# Mutations in a minibinder against a Roadblock/LAMTOR2 domain-containing protein

The target was a Roadblock/LAMTOR2 domain-containing protein.

Target sequence: MDMHKKIIAFAVSLETDVLNGNRLILLTNAGLLSALPVYSDESDIQSKLLYQCLKSTEKALNENYVPNSERHLLFDENSLLLKDVKLISSQSVQEIGSLLLDTSSVIAISIGTCLKAQ

Starting minibinder: SNPPESVEKFLREMQAVYNELERMVKEGKGTREELKNRLESLAKRILQVIYMAEFAGIDPTKLEELREKALALKASLD

Predicted complex (target, then binder):
């Protein structure tokens, strides 16, 4: 199973009661990321704009409404939309916010609760 | 909300959503664009569980079949 499918499977698992409150932990060449996945009912405008970069802009805008029963992750073949992204390096944590992740660039994946490095 | 305990429960729930959408298409209820969007969203929701089933070593065939039906119904609205 390739890394992209693993990342999506792990992201879906965060909705389970056992893993609720946990985050995706993703090792990339840029550093260690701590993040939450984004679902189709997300109201944040930055996240919606980033998702439009995955689809043709006008069609993606018209597809933003999804009832709760049809709620899903915002991803395509090679990417996953993330929110509350933190880049963890050395002694610092950088707040990124929303990020469209190229999942082919992920070296390793874990799940956990990432506290500030302080 | 309670996460699905099994792929069979999830499949039953998604089958019910598909059946409602198929009925709406046959009865001419809702707009064409609304129904296409809901079918695409249903297909995406099933796909993420297909990946979870593959990761867990669970046979995804029935999920794949339902996703194909949703996409075919969406295509019929073009």
């Amino acid at each position: 199973m390739d890394m992209h499918k693993k990342i999506i499977a792990f992201a879906v698992s965060l909705e389970t009661d056992v893993l609720n409150g946990n985050r995706l932990i993703l090792l990339t060449n840029a550093g260690l990321l701590s993040a939450l996945p984004v679902y189709s009912d997300e109201s944040d405008i930055q996240s919606k704009l980033l998702y439009q970069c995955l689809k043709s802009t006008e069609k993606a805008l018209n597809e933003n409404y999804v009832p709760n029963s049809e709620r899903h992750l915002l991803f395509d073949e090679n990417s996953l939309l993330l929110k509350d992204v933190k880049l963890i390096s050395s002694q610092s944590v950088q707040e990124i916010g929303s990020l469209l992740l190229d999942t082919s660039s992920v070296i390793a994946i874990s799940i956990g609760t990432c506290l500030k490095a302080q | 909300s309670n996460p699905p305990e099994s792929v069979e429960k999830f499949l039953r729930e998604m089958q019910a959503v598909y059946n409602e959408l198929e009925r709406m298409v046959k009865e001419g209820k809702g707009t064409r664009e609304e129904l296409k969007n809901r079918l695409e969203s249903l297909a995406k929701r099933i796909l993420q569980v297909i990946y979870m089933a593959e990761f867990a070593g669970i046979d995804p065939t029935k999920l794949e079949e339902l996703r194909e039906k949703a996409l075919a119904l969406k295509a019929s609205l073009d």

Every structure and every effect on binding described here was predicted by computation, not measured.

## Round 1: A56->N

Binder A56, in helix 2, had no stable contact with the target. Its mutation to asparagine was predicted to be helpful, and the variant became the incumbent, the design on which further mutations were made. N56 also lacked a stable partner, so the contacts did not explain the gain.

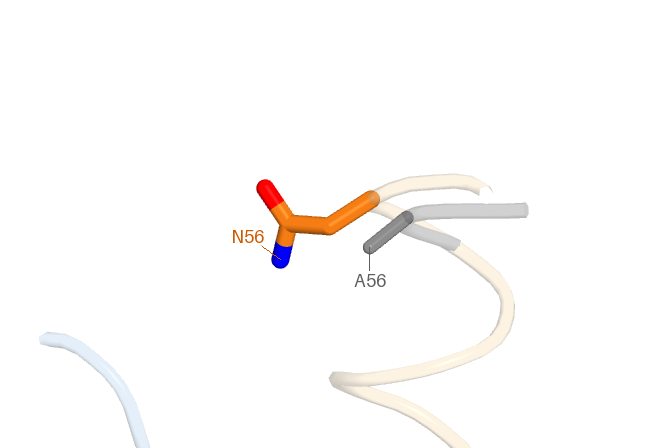
A56->N, with the old side chain gray and the new one orange; target residues, blue in other close-ups, are too distant to appear. In every panel, a dashed line is a polar contact in that particular model; the text counts only contacts that most of the models share.

## Round 2: P4->K and K44->G

Binder P4, in helix 1, made no lasting contact, whereas K44, in helix 2, lay against target H72 and F75 and hydrogen-bonded to the F75 backbone. Predicted affinity fell, and the pair was discarded. G44 only grazed those rings, and K4 found no partner. Lost packing may have outweighed a new salt bridge between binder R45 and target E15, though neither mutation was tested alone.

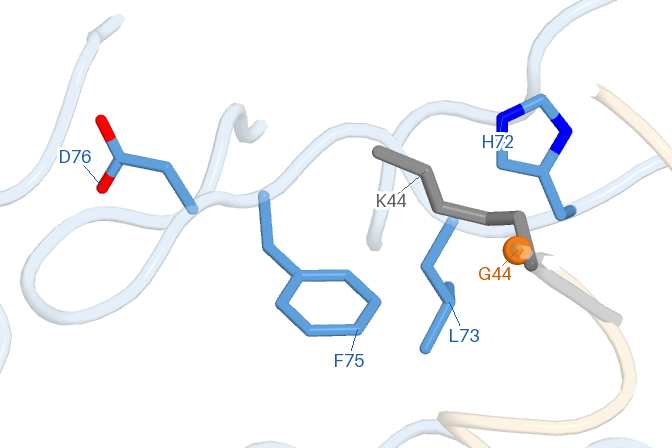
K44->G beside target H72, L73, F75 and D76.

## Round 3: R38->E and K44->G

The same glycine mutation was paired with a charge reversal at binder R38, a helix 2 residue salt-bridged to target E70. This variant was far inferior by the score and was dropped. It could not be placed reliably on the target. Repulsion from E70 and a glycine-weakened helix were both plausible causes.

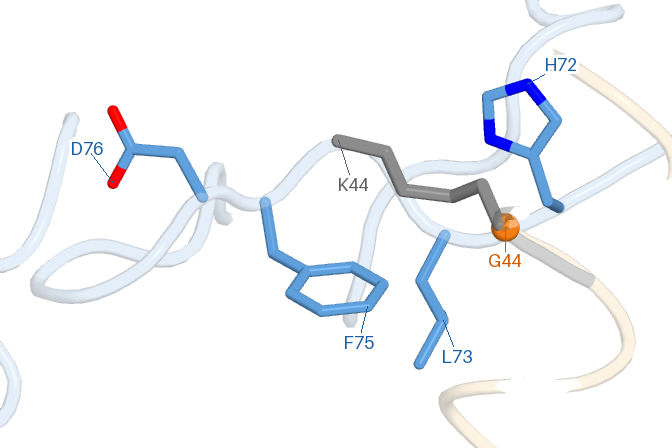
K44->G overlaid on the incumbent's pose, with target H72, L73, F75 and D76.

## Round 4: S41->T

Binder S41, in helix 2, rested on target V66. With threonine there, the design was predicted to bind far worse, and serine stayed. No dependable complex emerged. Threonine branches close to the backbone, which may have suited this helical site poorly.

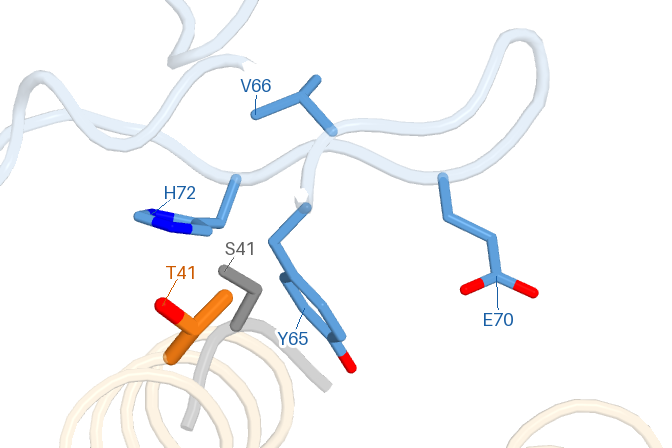
S41->T among target Y65, V66, E70 and H72.

## Round 5: V17->T

In helix 1, binder V17 leaned against target E70. Threonine raised predicted affinity sharply and was carried forward. T17 kept that contact and hydrogen-bonded to target S69, suggesting that a hydroxyl suited this polar loop better than a methyl group. Elsewhere, binder R45 gained a salt bridge to target E15, while binder K44 lost its hydrogen bond to target F75.

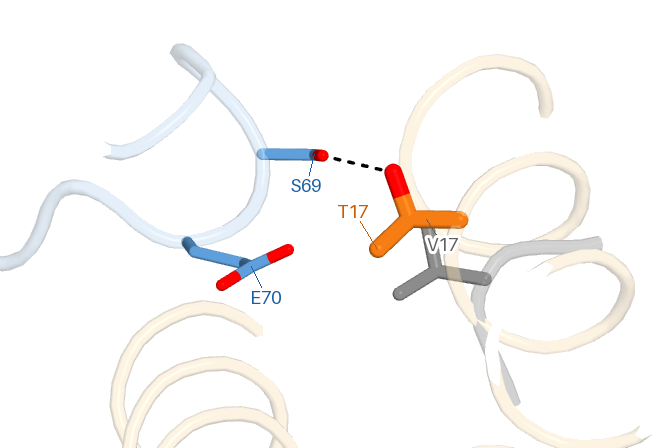
V17->T next to target S69 and E70.

## Round 6: K44->A and E64->Q

Binder K44 now lay on target H72, and E64, in helix 3, had no regular partner. The mutations were predicted to be harmless but brought no clear gain, so the incumbent stood. A44 still reached H72, implying that lysine's charge was dispensable. Binder R38 traded its salt bridge with target E70 for a hydrogen bond to the backbone of target N68.

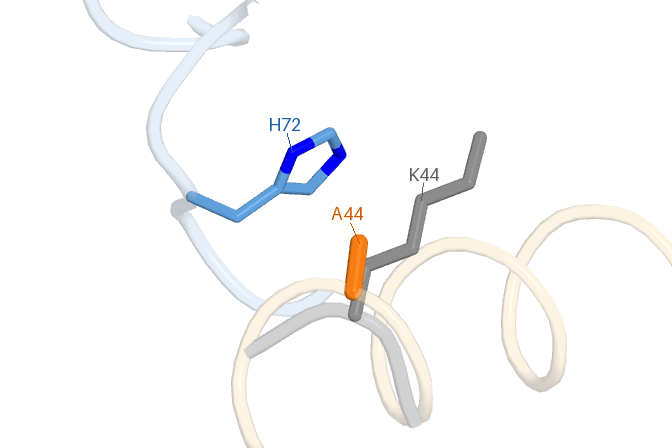
K44->A against target H72.

## Round 7: R38->N and R45->V

Two arginines of binder helix 2 were replaced. R38 had paired with target E70, while R45 had paired with target E15, touched S69 and hydrogen-bonded to the backbone of N68 and R71. Predicted affinity fell steeply, and neither mutation was kept. The variant had no convincing binding mode, perhaps because the shorter, neutral side chains could not rebuild this polar network.

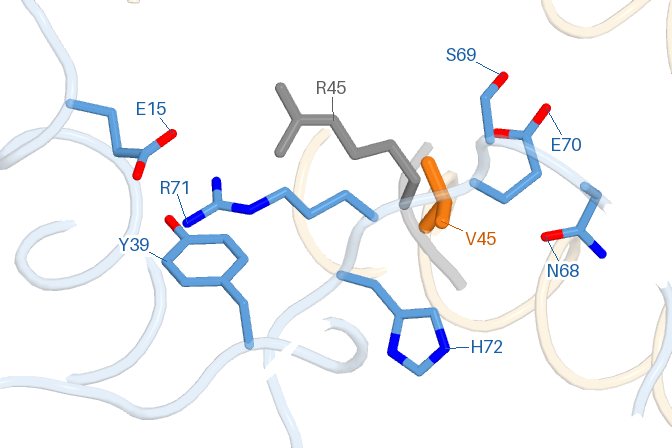
R45->V with target E15, Y39 and N68 through H72.

## Round 8: L42->F

Binder L42, in helix 2, sat against target S69. Phenylalanine was predicted to be harmful and was rejected. The ring merely brushed target S69 and E70, and binder R45 lost its hydrogen bond to the backbone of target R71. The extra bulk probably disturbed the fit against the loop.

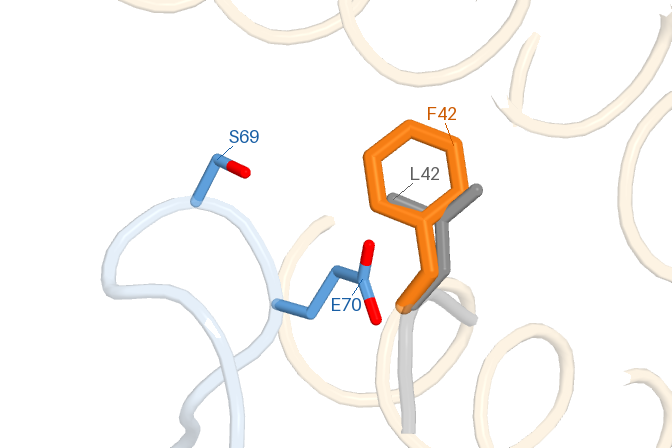
L42->F near target S69 and E70.

## Round 9: R45->L

Binder R45, which linked target E15 to the backbone of N68 and R71, was changed alone to leucine. The design was predicted to bind much worse, so arginine remained. No trustworthy pose was found. Leucine favors helices, so the likelier problem was a side chain that offered neither charge nor hydrogen bonds.

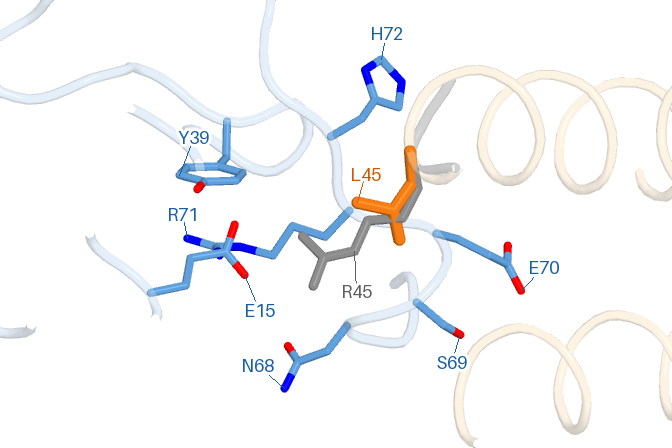
R45->L overlaid on the incumbent's pose, with target E15, Y39 and N68 through H72.

## Round 10: R38->S

Serine replaced binder R38, the salt-bridge partner of target E70. Predicted affinity hardly moved, and the incumbent was retained. S38 hydrogen-bonded to the backbone of target P67, while binder T17 switched its hydrogen bond from target S69 to E70. The salt bridge thus appeared replaceable.

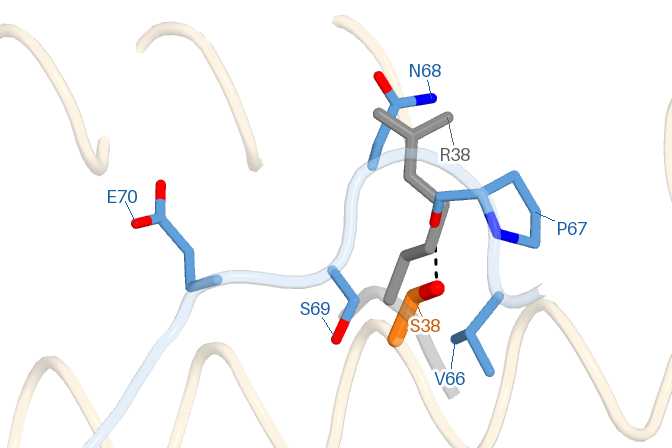
R38->S along the target loop from V66 to E70.

## Round 11: R38->E and R45->P

Binder R38 and R45, paired with target E70 and E15 respectively, became glutamate and proline. The combination was predicted to be very harmful and was set aside. Its placement was uncertain. Losing R45 could have sufficed, although proline may also have distorted the helix, and glutamate may have repelled E70.

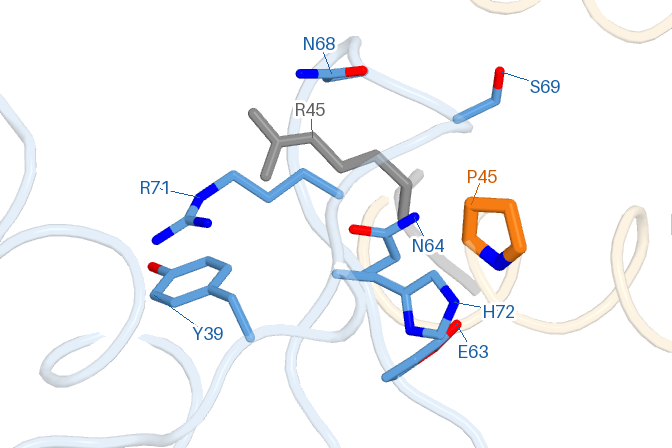
R45->P with target Y39, E63, N64, N68, S69, R71 and H72.

## Round 12: E54->M

Binder E54, in helix 2, only skimmed target M1. Methionine was about equal by the score and was not adopted. It settled against M1, but binder R38 lost its hold on target E70 amid other shifts. The added hydrophobic contact apparently offered little net benefit.

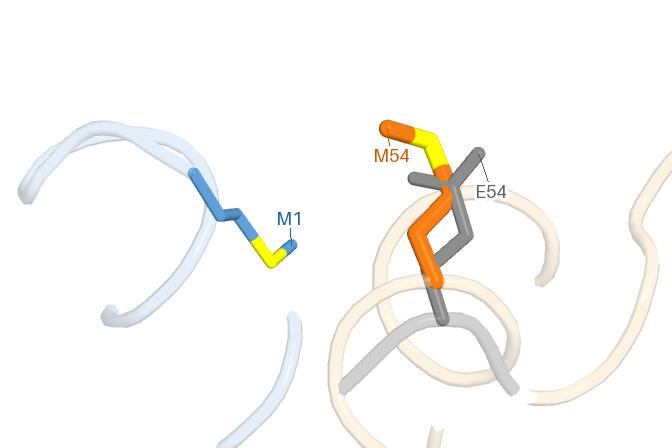
E54->M beside target M1.

## Round 13: Q48->K and M52->H

In helix 2, binder Q48 touched target V12, H72 and L73 and hydrogen-bonded to the L73 backbone, while binder M52 also met V12. The double mutant was predicted to bind far worse and was abandoned. No reliable complex was obtained. Lysine may have fitted poorly, or histidine may have weakened the hydrophobic packing, but their effects could not be separated.

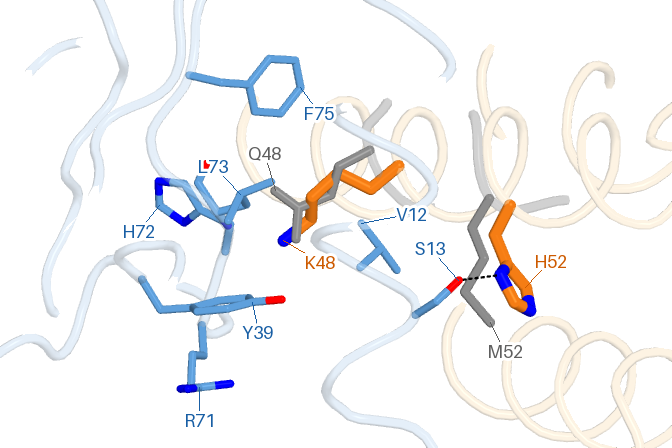
Q48->K and M52->H with target V12, S13, H72, L73 and their neighbors.

## Round 14: L47->I and Q48->D

Binder L47, in helix 2, made glancing contact with target F75, next to where Q48 met target V12, H72 and L73. Predicted affinity rose, and both mutations entered the incumbent. I47 remained marginal, and D48 preserved the packing and the hydrogen bond to the L73 backbone. Binder F10 gained contact with target E15, while binder R45 lost its bond to target R71. The shorter aspartate may have allowed a closer fit, but neither mutation could be credited alone.

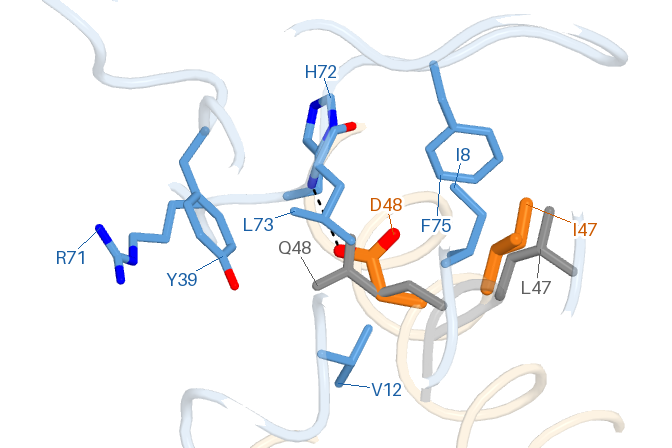
L47->I and Q48->D with target I8, V12, H72, L73, F75 and their neighbors.

## Round 15: R45->N

Binder R45 now formed its salt bridge with target E15 and lay against E70. The asparagine variant was markedly inferior by the score and was not kept. N45 hydrogen-bonded to the backbone of target S69 and touched R71, but the salt bridge was gone, and binder D48 lost contact with target H72. Polarity alone seemed unable to replace arginine's reach and charge.

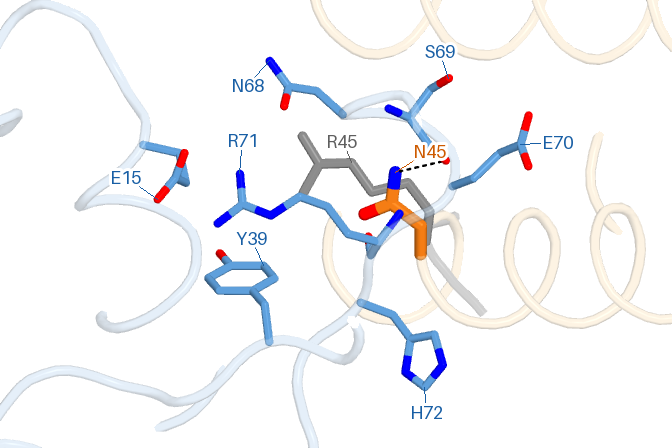
R45->N with target E15, Y39 and N68 through H72.

## Round 16: D48->K

The charge was reversed at binder D48, which nestled among target V12, H72 and L73. Predicted affinity dropped sharply, leaving the incumbent in place. The variant had no well-defined pose. Since both glutamine and aspartate had been accommodated, lysine's length or positive charge was the probable obstacle.

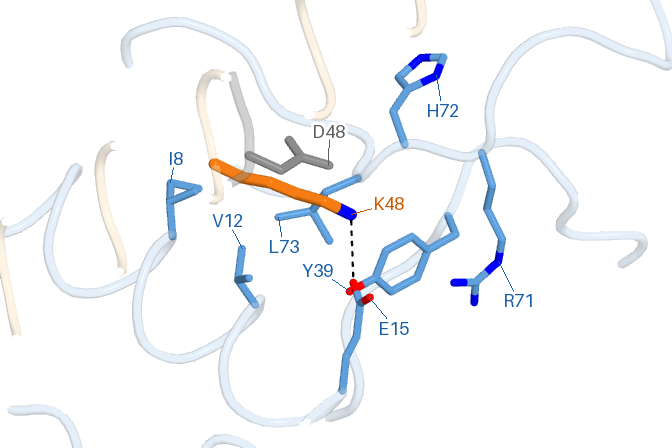
D48->K with target I8, V12, E15, Y39 and R71 through L73.

## Round 17: K44->G and D48->E

Binder K44 and D48 both touched target H72, and D48 also met V12 and L73. Their joint mutation was predicted to be harmful and was discarded. G44 made no stable contact. E48 kept aspartate's contacts and added target I8 and F75, but approached the like charge of target E15, while binder Y51 lost contact with F75. Repulsion, the glycine or both could have been responsible.

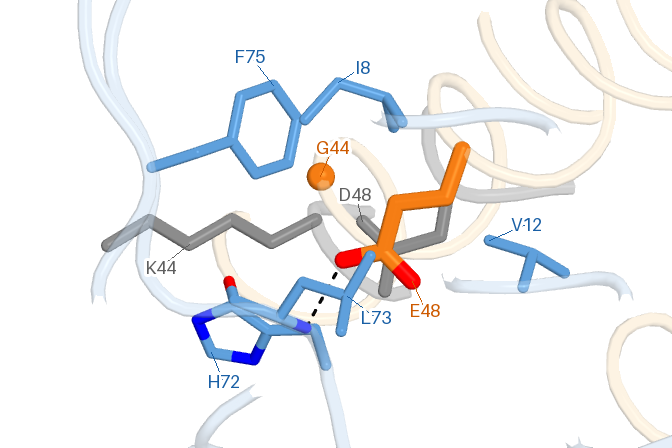
K44->G and D48->E with target I8, V12, H72, L73 and F75.

## Round 18: S1->I and F55->V

At the binder's N terminus, S1 brushed target D17 and V18, while F55, in helix 2, covered target M1, K6, A9 and F10. The variant was predicted to bind about equally well and did not displace the incumbent. Binder I1 lay on target V18 and L19, and V55 on target M1, K5 and A9. These contacts, with a salt bridge from binder E54 to target K5, may have offset the loss of the ring.

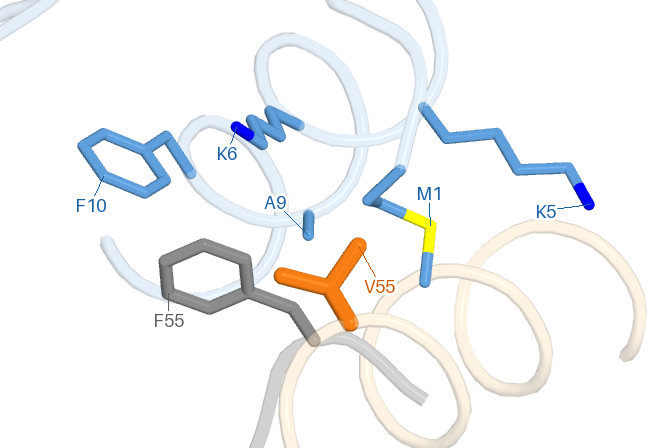
F55->V against target M1, K5, K6, A9 and F10.

## Round 19: S41->N and Y51->L

Binder S41 now lightly touched target S69, E70 and H72, and Y51, also in helix 2, spanned target K5, I8, A9 and F75. The pair was predicted to be harmless, without enough benefit to be kept. N41 settled against E70 and H72, whereas L51 retained only K5 and I8, so gains and losses may have canceled. The tolerance of asparagine suggested that threonine's earlier difficulty lay in shape rather than size, although the surrounding sequence had changed.

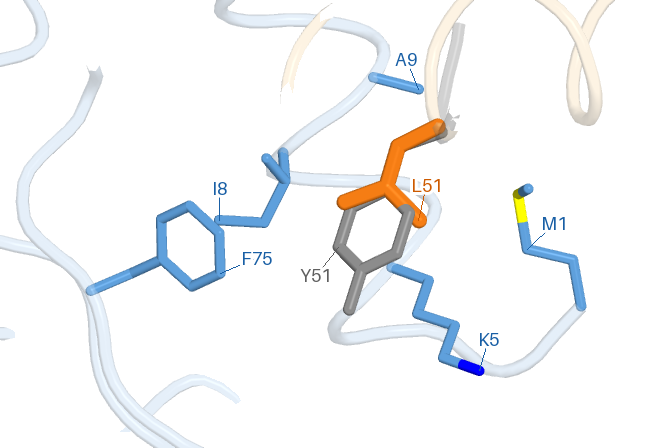
Y51->L with target M1, K5, I8, A9 and F75.

## The design with V17->T, L47->I, Q48->D and A56->N

The incumbent from round 14 was the best design overall and was predicted to bind far better than the starting minibinder, with a confidently modeled interface.

Final sequence: SNPPESVEKFLREMQATYNELERMVKEGKGTREELKNRLESLAKRIIDVIYMAEFNGIDPTKLEELREKALALKASLD

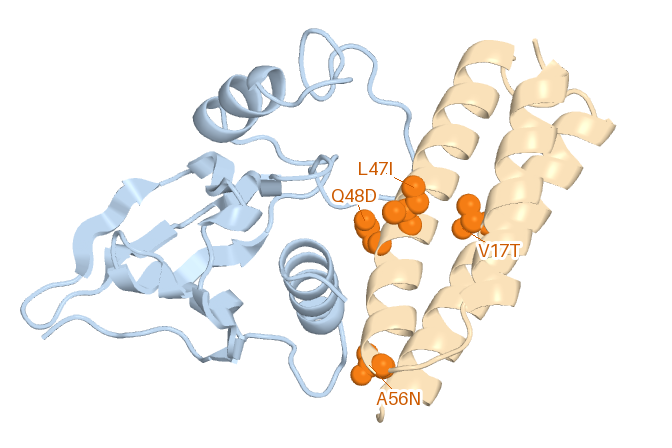
The whole final complex, with the target pale blue, the binder pale orange and the mutated side chains as orange spheres.

## What the target wanted from a binder

The predictions favored an interface carried mainly by binder helix 2. Arginine at 45, paired with target E15, was the clearest preference, as every variant that replaced it fared far worse. Position 48 suited a compact polar side chain that fitted against target V12, H72 and L73, with aspartate favored when accompanied by I47. In helix 1, threonine at 17 supplied a valuable hydrogen bond to target S69 or E70.

Binder Y51, M52 and F55 laid large, mostly nonpolar side chains along the target's N-terminal helix, although leucine at 51 and valine at 55 were each tolerated within a double mutant. Binder position 38 accepted serine, and position 44 kept its contact with target H72 even as alanine. N56 was favored for no evident interfacial reason.

The predictions argued against lysine at binder position 48, threonine at 41 and phenylalanine at 42. They also disfavored every variant with glycine at 44, glutamate at 38 or 48, or histidine at 52, although these appeared only alongside other mutations.